The target was a cystatin domain-containing protein from Poeciliinae, possibly a single domain of it. Its site comprised a short stretch of helix, several strand residues and neighboring loops.

Target sequence: MYILLFFLFYYFFYLNGWTEKRPESKDVQKAAQYAVEMFNKKAKNKVFFKLISITSAKSKVTNRINFKIIAILRSTICPKMKTIDLRNCILGKEQLKCQFVVTLDPGNSKYYLKSKKCHKVAKKG

Starting antibody Fv: VH: QVQLVQSGAEVKKPGASVKVSCKAFGYTFDDNAVWWVRQAPGQGLEWVGWILPLNGYTNYAQKFQGRVTMTRDTSISTAYMELSRLRSDDTAVYYCARHKGSTPGLGIWGQGTMVTVSS VL: DIQMTQSPSSVSASVGDRVTIACRASESIGDYLNWYQQRPGKAPQLLIYAAKKASSGVPSRFSGSGSGTDFTLTINSLQPEDFATYYCQQSRSSPSTFGGGTKLEIK

Modelled complex:
Amino acid sequence: MYILLFFLFYYFFYLNGWTEKRPESKDVQKAAQYAVEMFNKKAKNKVFFKLISITSAKSKVTNRINFKIIAILRSTICPKMKTIDLRNCILGKEQLKCQFVVTLDPGNSKYYLKSKKCHKVAKKG
Amino acid sequence: QVQLVQSGAEVKKPGASVKVSCKAFGYTFDDNAVWWVRQAPGQGLEWVGWILPLNGYTNYAQKFQGRVTMTRDTSISTAYMELSRLRSDDTAVYYCARHKGSTPGLGIWGQGTMVTVSS
Amino acid sequence: DIQMTQSPSSVSASVGDRVTIACRASESIGDYLNWYQQRPGKAPQLLIYAAKKASSGVPSRFSGSGSGTDFTLTINSLQPEDFATYYCQQSRSSPSTFGGGTKLEIK
């Protein structure tokens, strides 16, 4: 029973063409940084958010290079209406868990944020 | 100033392999896919595949799947294309190319590498 | 695979002439079409990208038009350096494919 369920999940995962990636890999890090940059540009939030961690990442090659990234973002106290150096921003209280889909077009080296899905998560302590 | 420089001409026998190099100068190697395009004598252009140096990911034309391997060495900004089990109809000039800046299309080309396959 | 059909395969023309070269895709490629010029013994050079946009440094006598499946490269007032082979390329779908080329010869 469990072997059959495992085989079914493995088979379904392989058919979707997504491959697991280590969060620390350079390509995942670049894709995640881009996603957070676009999140900060497009979102209605009044403060900048920082990337805290990447909990999982997957990639898929088509005529594009695709990344699916689960990340933890945390608010800062730095308002978006001012030019700031994010390295100096004190972290705020709000924490988000986000799923990003980012693509890289090999024909022009441009990144695109295809989707974002974020929800608030409880911060311990 | 942005430049792709390829390895020299090769003469091979049928059944052998060839490995062509493409060294990049004057730009960031990571995010710029290196495209490989070949041209048989007197013929048109044919896409072989591309490699993204950042992660080594490749996309090959189906015709070459199983015979072509694209690799890179990021420490020396060099991409490679290896074609195995050569036959006479693989005789061609092999180009590496990439886009220029953020402009679509292949704006920067290597000088080409002639590969001759003959018995 | 998306086939790219160029016509004519060759054309003879004189300096100062206006020349048009057609490229047709077997299915819609939007504006993912590029044009290249290749002089004898040289690597190709990008002329037009996104169907209509001139690459940096390309003379204004070169223009592209079309979208979807039918595309045209136009050369107004041919110059001696324009005698070369011209290729279209689609980059919408893998494999990326080229037209068969159009050789432009001096009359």

All structures were predicted, and each binding outcome came from scoring a modelled interface rather than from measurement. Numbering runs sequentially along each chain.

Initially, heavy-chain Trp50, Leu52 and Tyr57 covered a hydrophobic patch of target Val61, Ile65, Leu104 and Pro106. Heavy-chain Asp31, Leu54 and Asn55 met the target helix at Asp27 and Lys30, while CDR-H1 and CDR-H3 held the target segment from Pro106 to Ser109.

Round 1 combined heavy-chain aspartate 31 to isoleucine and leucine 54 to glycine with light-chain serine 94 to glycine, and was far inferior by the score. Asp31 had formed a salt bridge with target Lys30 and hydrogen bonds with Ser109 and Tyr111. Leu54 had rested against the target helix, and Ser94 had grazed target Asn63. The variant could not be placed reliably, and no single swap could be blamed.

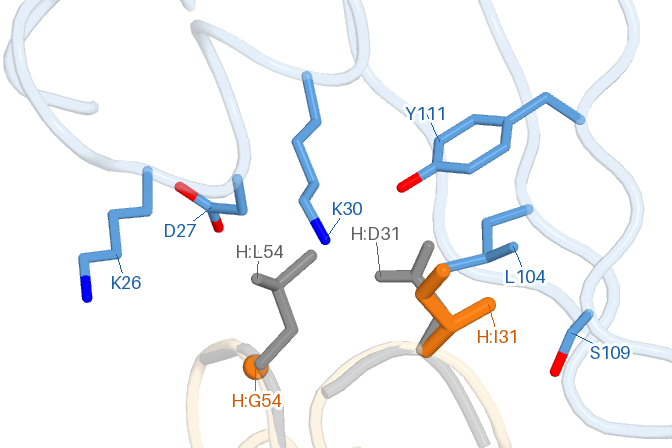
Heavy-chain aspartate 31 to isoleucine and leucine 54 to glycine, overlaid on the baseline pose (old side chains gray, new orange), near target Asp27, Lys30 and Tyr111 (blue). Only one of the repeated predictions is pictured each time, with dashes for its possible hydrogen bonds; the text goes by what most predictions agree on, which may be fewer bonds.

In round 2, heavy-chain serine 102 to phenylalanine was predicted to be strongly deleterious. This CDR-H3 serine had only brushed target Asn108 and Lys110. With no dependable model of the variant, the contacts left the loss unexplained.

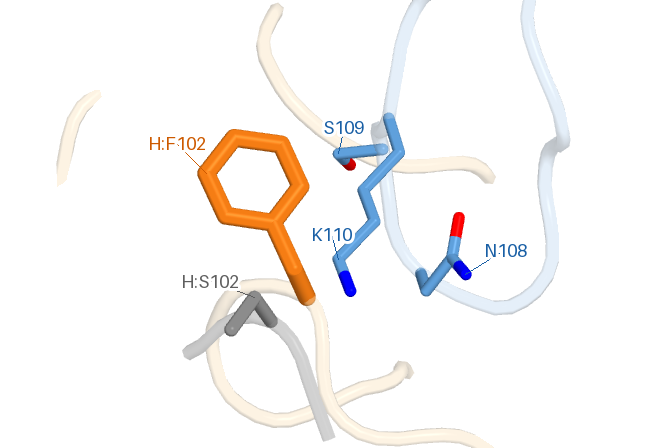
Heavy-chain serine 102 to phenylalanine, overlaid on the baseline pose near target Asn108, Ser109 and Lys110.

Round 3, heavy-chain histidine 99 to tyrosine, had a large negative predicted effect. The histidine had fitted against target Gly107, Asn108 and Ser109, hydrogen-bonding to the serine. The variant's placement was uncertain, but a larger ring may have crowded this loop.

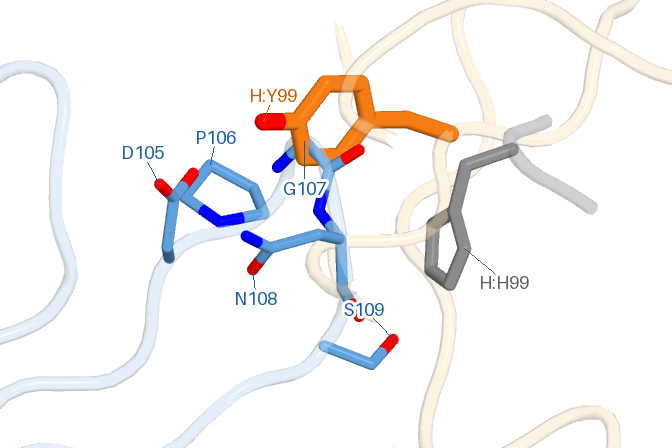
Heavy-chain histidine 99 to tyrosine, overlaid on the baseline pose near target Gly107, Asn108 and Ser109.

Round 4 changed heavy-chain leucine 54 to threonine and was far inferior by the score. The CDR-H2 leucine had lain against target Asp27 and Lys30. A shorter, more polar side chain might cover that helix less well, although no trustworthy complex emerged to show this.

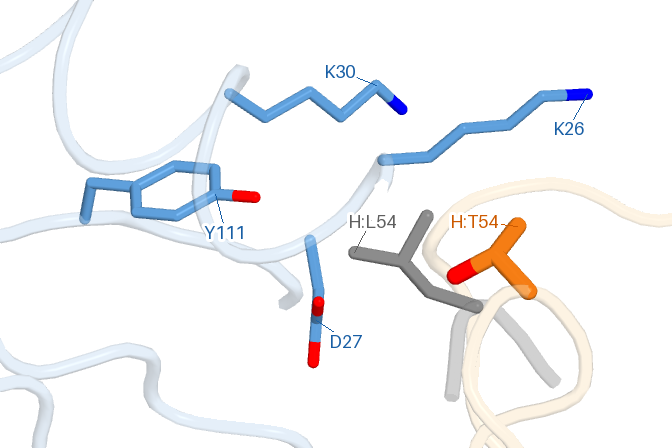
Heavy-chain leucine 54 to threonine, with target Lys26, Asp27 and Lys30.

Round 5 joined heavy-chain asparagine 32 to leucine, glycine 101 to serine and threonine 103 to serine, with a strongly negative predicted effect. Asn32 had hydrogen-bonded to target Ser109, whereas the other two had skimmed the target loop around Asn108. No clear binding mode was obtained, and the swaps' effects could not be separated.

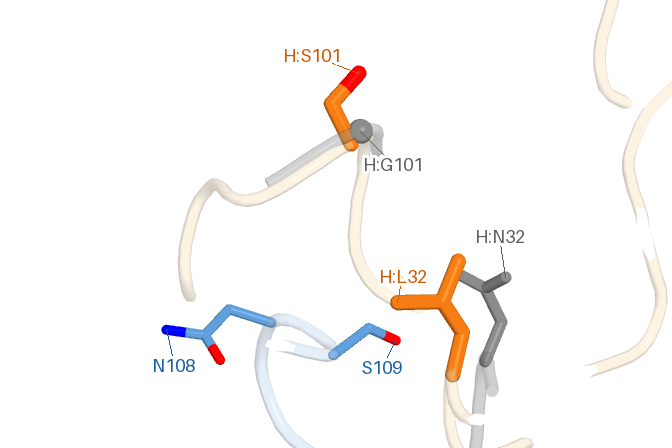
Heavy-chain asparagine 32 to leucine and glycine 101 to serine, overlaid on the baseline pose near target Asn108 and Ser109.

In round 6, heavy-chain histidine 99 to asparagine was predicted to be highly beneficial and became the baseline. Asparagine kept a hydrogen bond to target Ser109 and bonded to the backbone of Asn108 instead of that of Ser109. Heavy-chain Pro104 also settled against target Asn108. Together with round 3, this suggested that the loop suited a compact amide better than a ring.

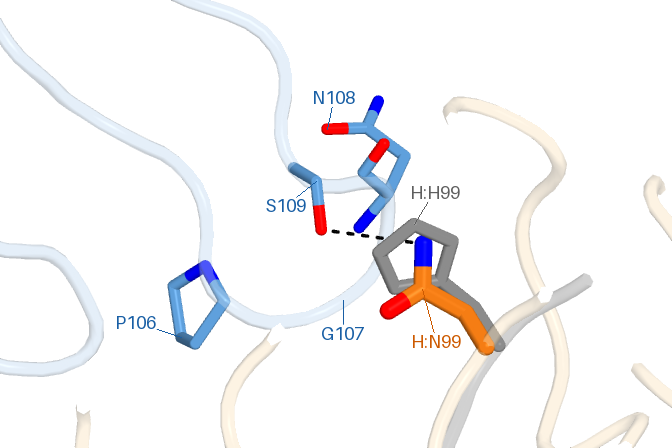
Heavy-chain histidine 99 to asparagine, with target Gly107, Asn108 and Ser109.

Round 7 tested heavy-chain asparagine 32 to leucine alone, which was far inferior to the new baseline by the score. Leucine's side chain cannot replace the hydrogen bond to target Ser109, a plausible cause, though the variant's position was unresolved.

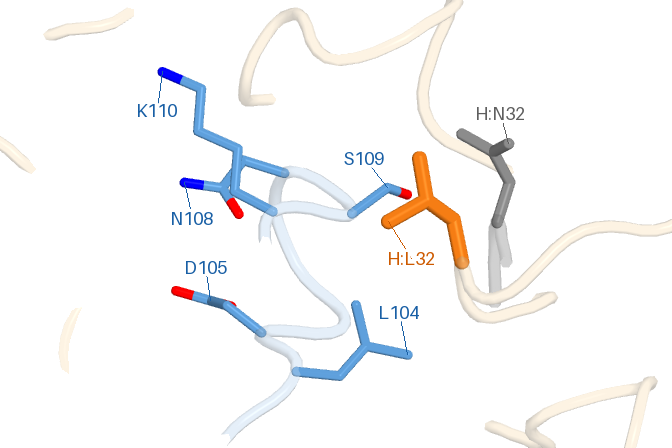
Heavy-chain asparagine 32 to leucine, overlaid on the baseline pose near target Asn108 and Ser109.

Round 8, heavy-chain aspartate 30 to leucine, was predicted to be neutral and was not kept. The baseline's salt bridge from Asp30 to target Lys30 gave way to a glancing contact with target Lys26, so that charge pair appeared dispensable.

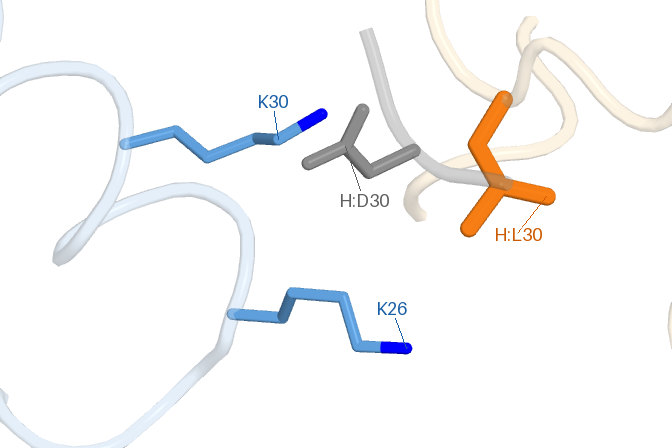
Heavy-chain aspartate 30 to leucine, with target Lys26 and Lys30.

In round 9, heavy-chain tyrosine 57 to aspartate was superior by the score and was carried forward. Tyrosine had hydrogen-bonded to target Ser59 and covered Ser59, Val61 and Ile65, whereas aspartate retained only the Val61 contact. This smaller footprint did not explain the gain.

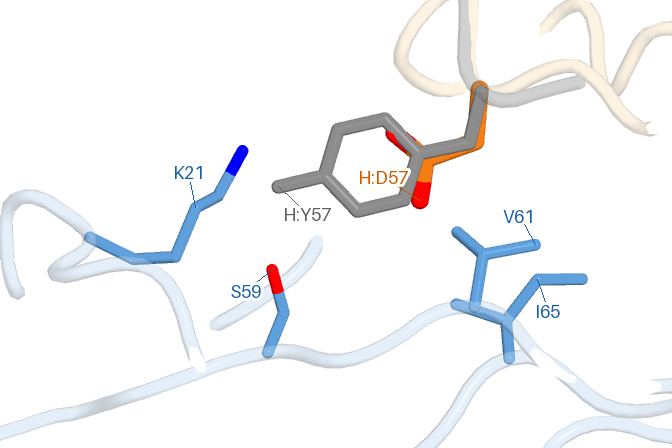
Heavy-chain tyrosine 57 to aspartate, with target Lys21, Ser59, Val61 and Ile65.

Round 10 changed heavy-chain asparagine 55 to glycine, with a neutral predicted effect that left the baseline unchanged. The hydrogen bond to target Asp27 disappeared, as did some polar contacts of heavy-chain Asp30 and Asp31. Perhaps in compensation, heavy-chain Asp57 and Asn59 gained packing against target Ile65 and Val61, respectively.

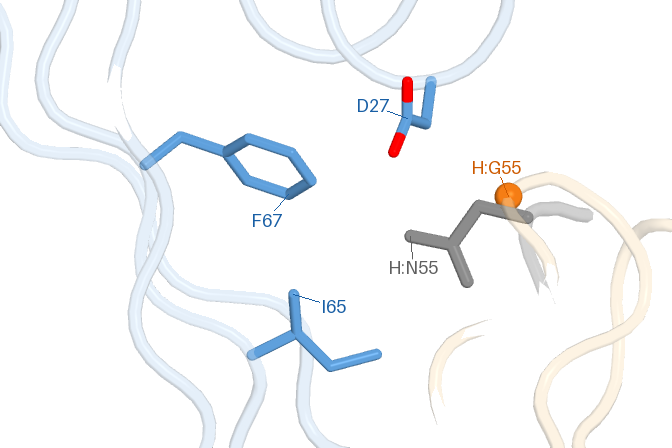
Heavy-chain asparagine 55 to glycine, with target Asp27, Ile65 and Phe67.

Round 11 combined heavy-chain asparagine 55 to glycine, aspartate 57 to tyrosine and serine 102 to phenylalanine; the predicted effect was positive, and all three entered the baseline. The restored tyrosine took over the hydrogen bond to target Asp27 and spread across Ser59, Val61, Ile65 and Phe67, possibly using room left by glycine. Phe102 lay against target Ser109 as well as Lys110. Heavy-chain Asp30 switched its salt bridge to target Lys26, and heavy-chain Asp31 lost its hydrogen bonds. No swap could be credited alone, and the contrast with round 2 suggested that phenylalanine's effect depended on its surroundings.

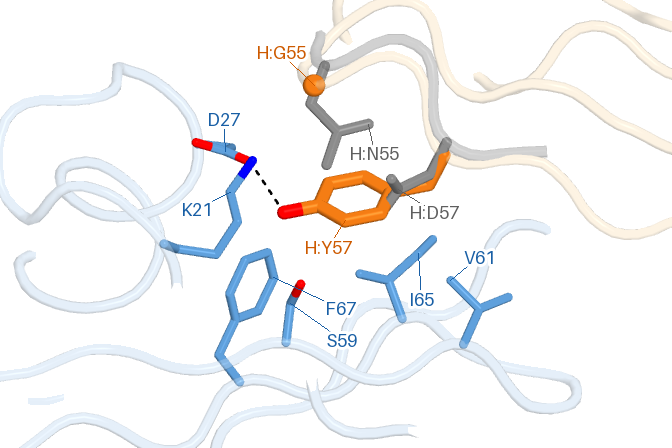
Heavy-chain aspartate 57 to tyrosine and asparagine 55 to glycine, with target Asp27, Ser59, Val61, Ile65 and Phe67.

In round 12, heavy-chain alanine 33 to lysine was predicted to be severely deleterious. The alanine had sat against target Pro106, where a long, charged side chain probably fitted poorly. The variant yielded no reliable complex.

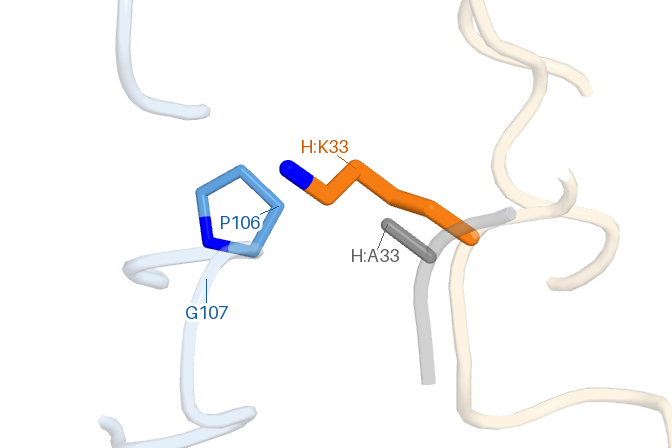
Heavy-chain alanine 33 to lysine, with target Pro106 and Gly107.

Round 13, heavy-chain phenylalanine 102 to leucine, was comparable by the score and was not adopted. Leucine likewise leaned on target Ser109 and Lys110, suggesting that an aromatic ring was unnecessary. Heavy-chain Asp30 and Leu52 lost their respective interactions with target Lys26 and Leu104 without evident cost.

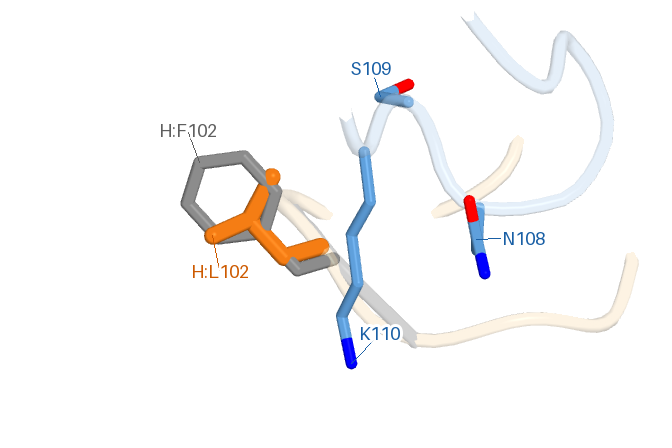
Heavy-chain phenylalanine 102 to leucine, with target Ser109 and Lys110.

Round 14 combined heavy-chain tryptophan 35 to leucine and tyrosine 57 to histidine with light-chain tyrosine 32 to histidine, and was far inferior by the score. Leu35 lost the tryptophan's packing against target Pro106 and its hydrogen bond to that residue's backbone. His57 still bonded to target Asp27 but covered less of the strands, and light-chain His32 lost faint contacts with target Arg64 and Asp105. Either heavy-chain loss could have mattered, but neither was isolated.

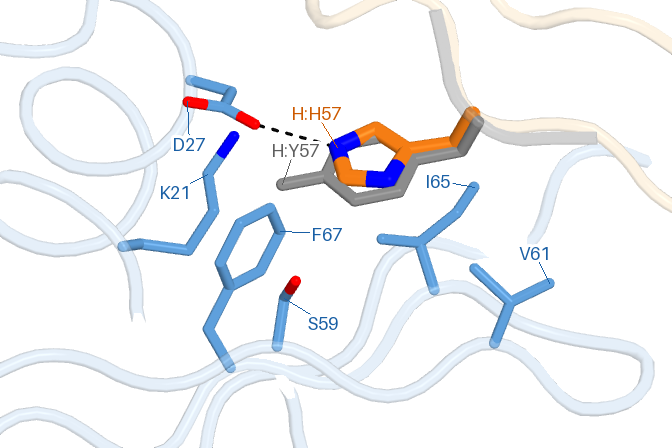
Heavy-chain tyrosine 57 to histidine, with target Asp27, Val61, Ile65 and Phe67.

In round 15, heavy-chain glycine 101 to alanine had a negative predicted effect. Glycine had lightly touched target Asn108 and Ser109; alanine made no lasting contact, although heavy-chain Tyr57 gained a hydrogen bond to target Ser59. These small changes explained little, and CDR-H3 may instead have needed glycine's backbone freedom.

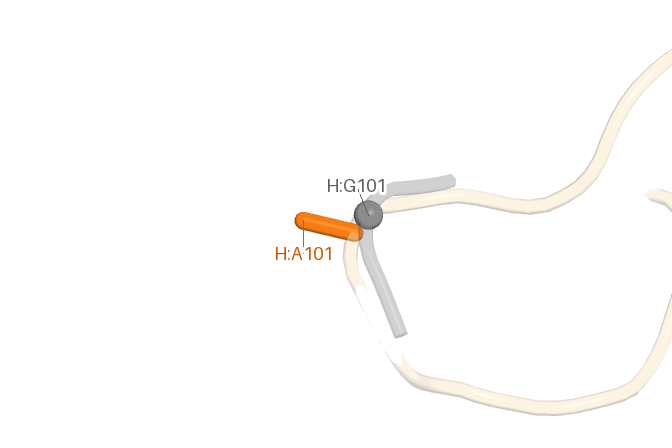
Heavy-chain glycine 101 to alanine, with no target residue near enough to draw.

Round 16 grouped heavy-chain asparagine 32 to leucine, alanine 33 to tryptophan and leucine 54 to asparagine, and was predicted to be strongly deleterious. Trp33 reached beyond target Pro106 to Ile65 and Leu104, Asn54 stayed against the target helix, and the light chain gained hydrogen bonds to target Asp105 and Asn63. However, heavy-chain Leu32 and Trp35 lacked the earlier hydrogen bonds to target Ser109 and Pro106. Added contacts apparently could not offset these losses, though each swap's share remained unknown.

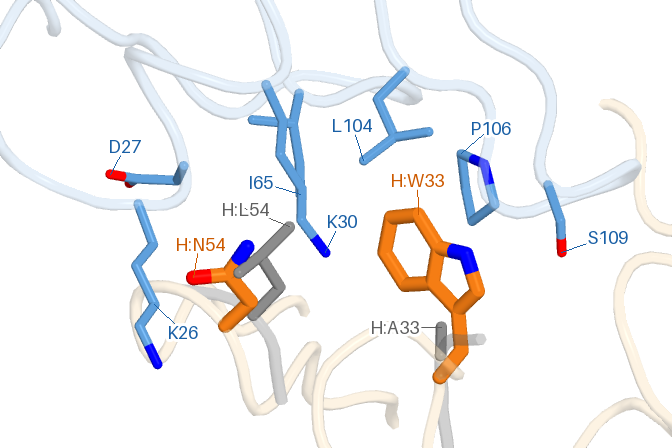
Heavy-chain leucine 54 to asparagine and alanine 33 to tryptophan, with target Lys26, Asp27, Ile65, Leu104 and Pro106.

The best design came from round 11 and was far superior to the start by the score. Its net swaps were heavy-chain asparagine 55 to glycine, histidine 99 to asparagine and serine 102 to phenylalanine.

Final sequence: VH: QVQLVQSGAEVKKPGASVKVSCKAFGYTFDDNAVWWVRQAPGQGLEWVGWILPLGGYTNYAQKFQGRVTMTRDTSISTAYMELSRLRSDDTAVYYCARNKGFTPGLGIWGQGTMVTVSS VL: DIQMTQSPSSVSASVGDRVTIACRASESIGDYLNWYQQRPGKAPQLLIYAAKKASSGVPSRFSGSGSGTDFTLTINSLQPEDFATYYCQQSRSSPSTFGGGTKLEIK

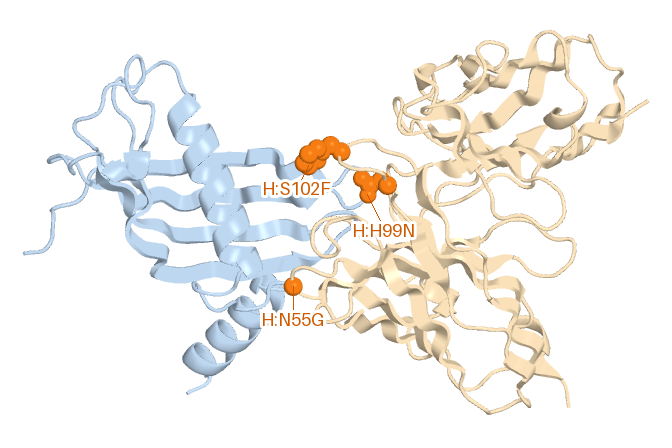
The final complex, with the target pale blue, the binder pale orange and side chains differing from the start as orange spheres.

Overall, the predictions favored compact polar side chains facing target Asn108 and Ser109, specifically heavy-chain Asn32 and Asn99, with glycine at heavy-chain 101. Target Pro106 was best met by small heavy-chain Ala33 alongside Trp35. Heavy-chain Trp50 and Leu52, never varied, covered the hydrophobic patch, while heavy-chain Leu54 and acidic Asp31 engaged the helix. Heavy-chain Tyr57 fared best in the company of Gly55 and a hydrophobic residue at 102, and heavy-chain position 30 tolerated losing its charge. On the heavy chain, the predictions disfavored tyrosine at 99, leucine at 32, lysine at 33, threonine at 54, alanine at 101, and phenylalanine at 102 when added alone to the starting design.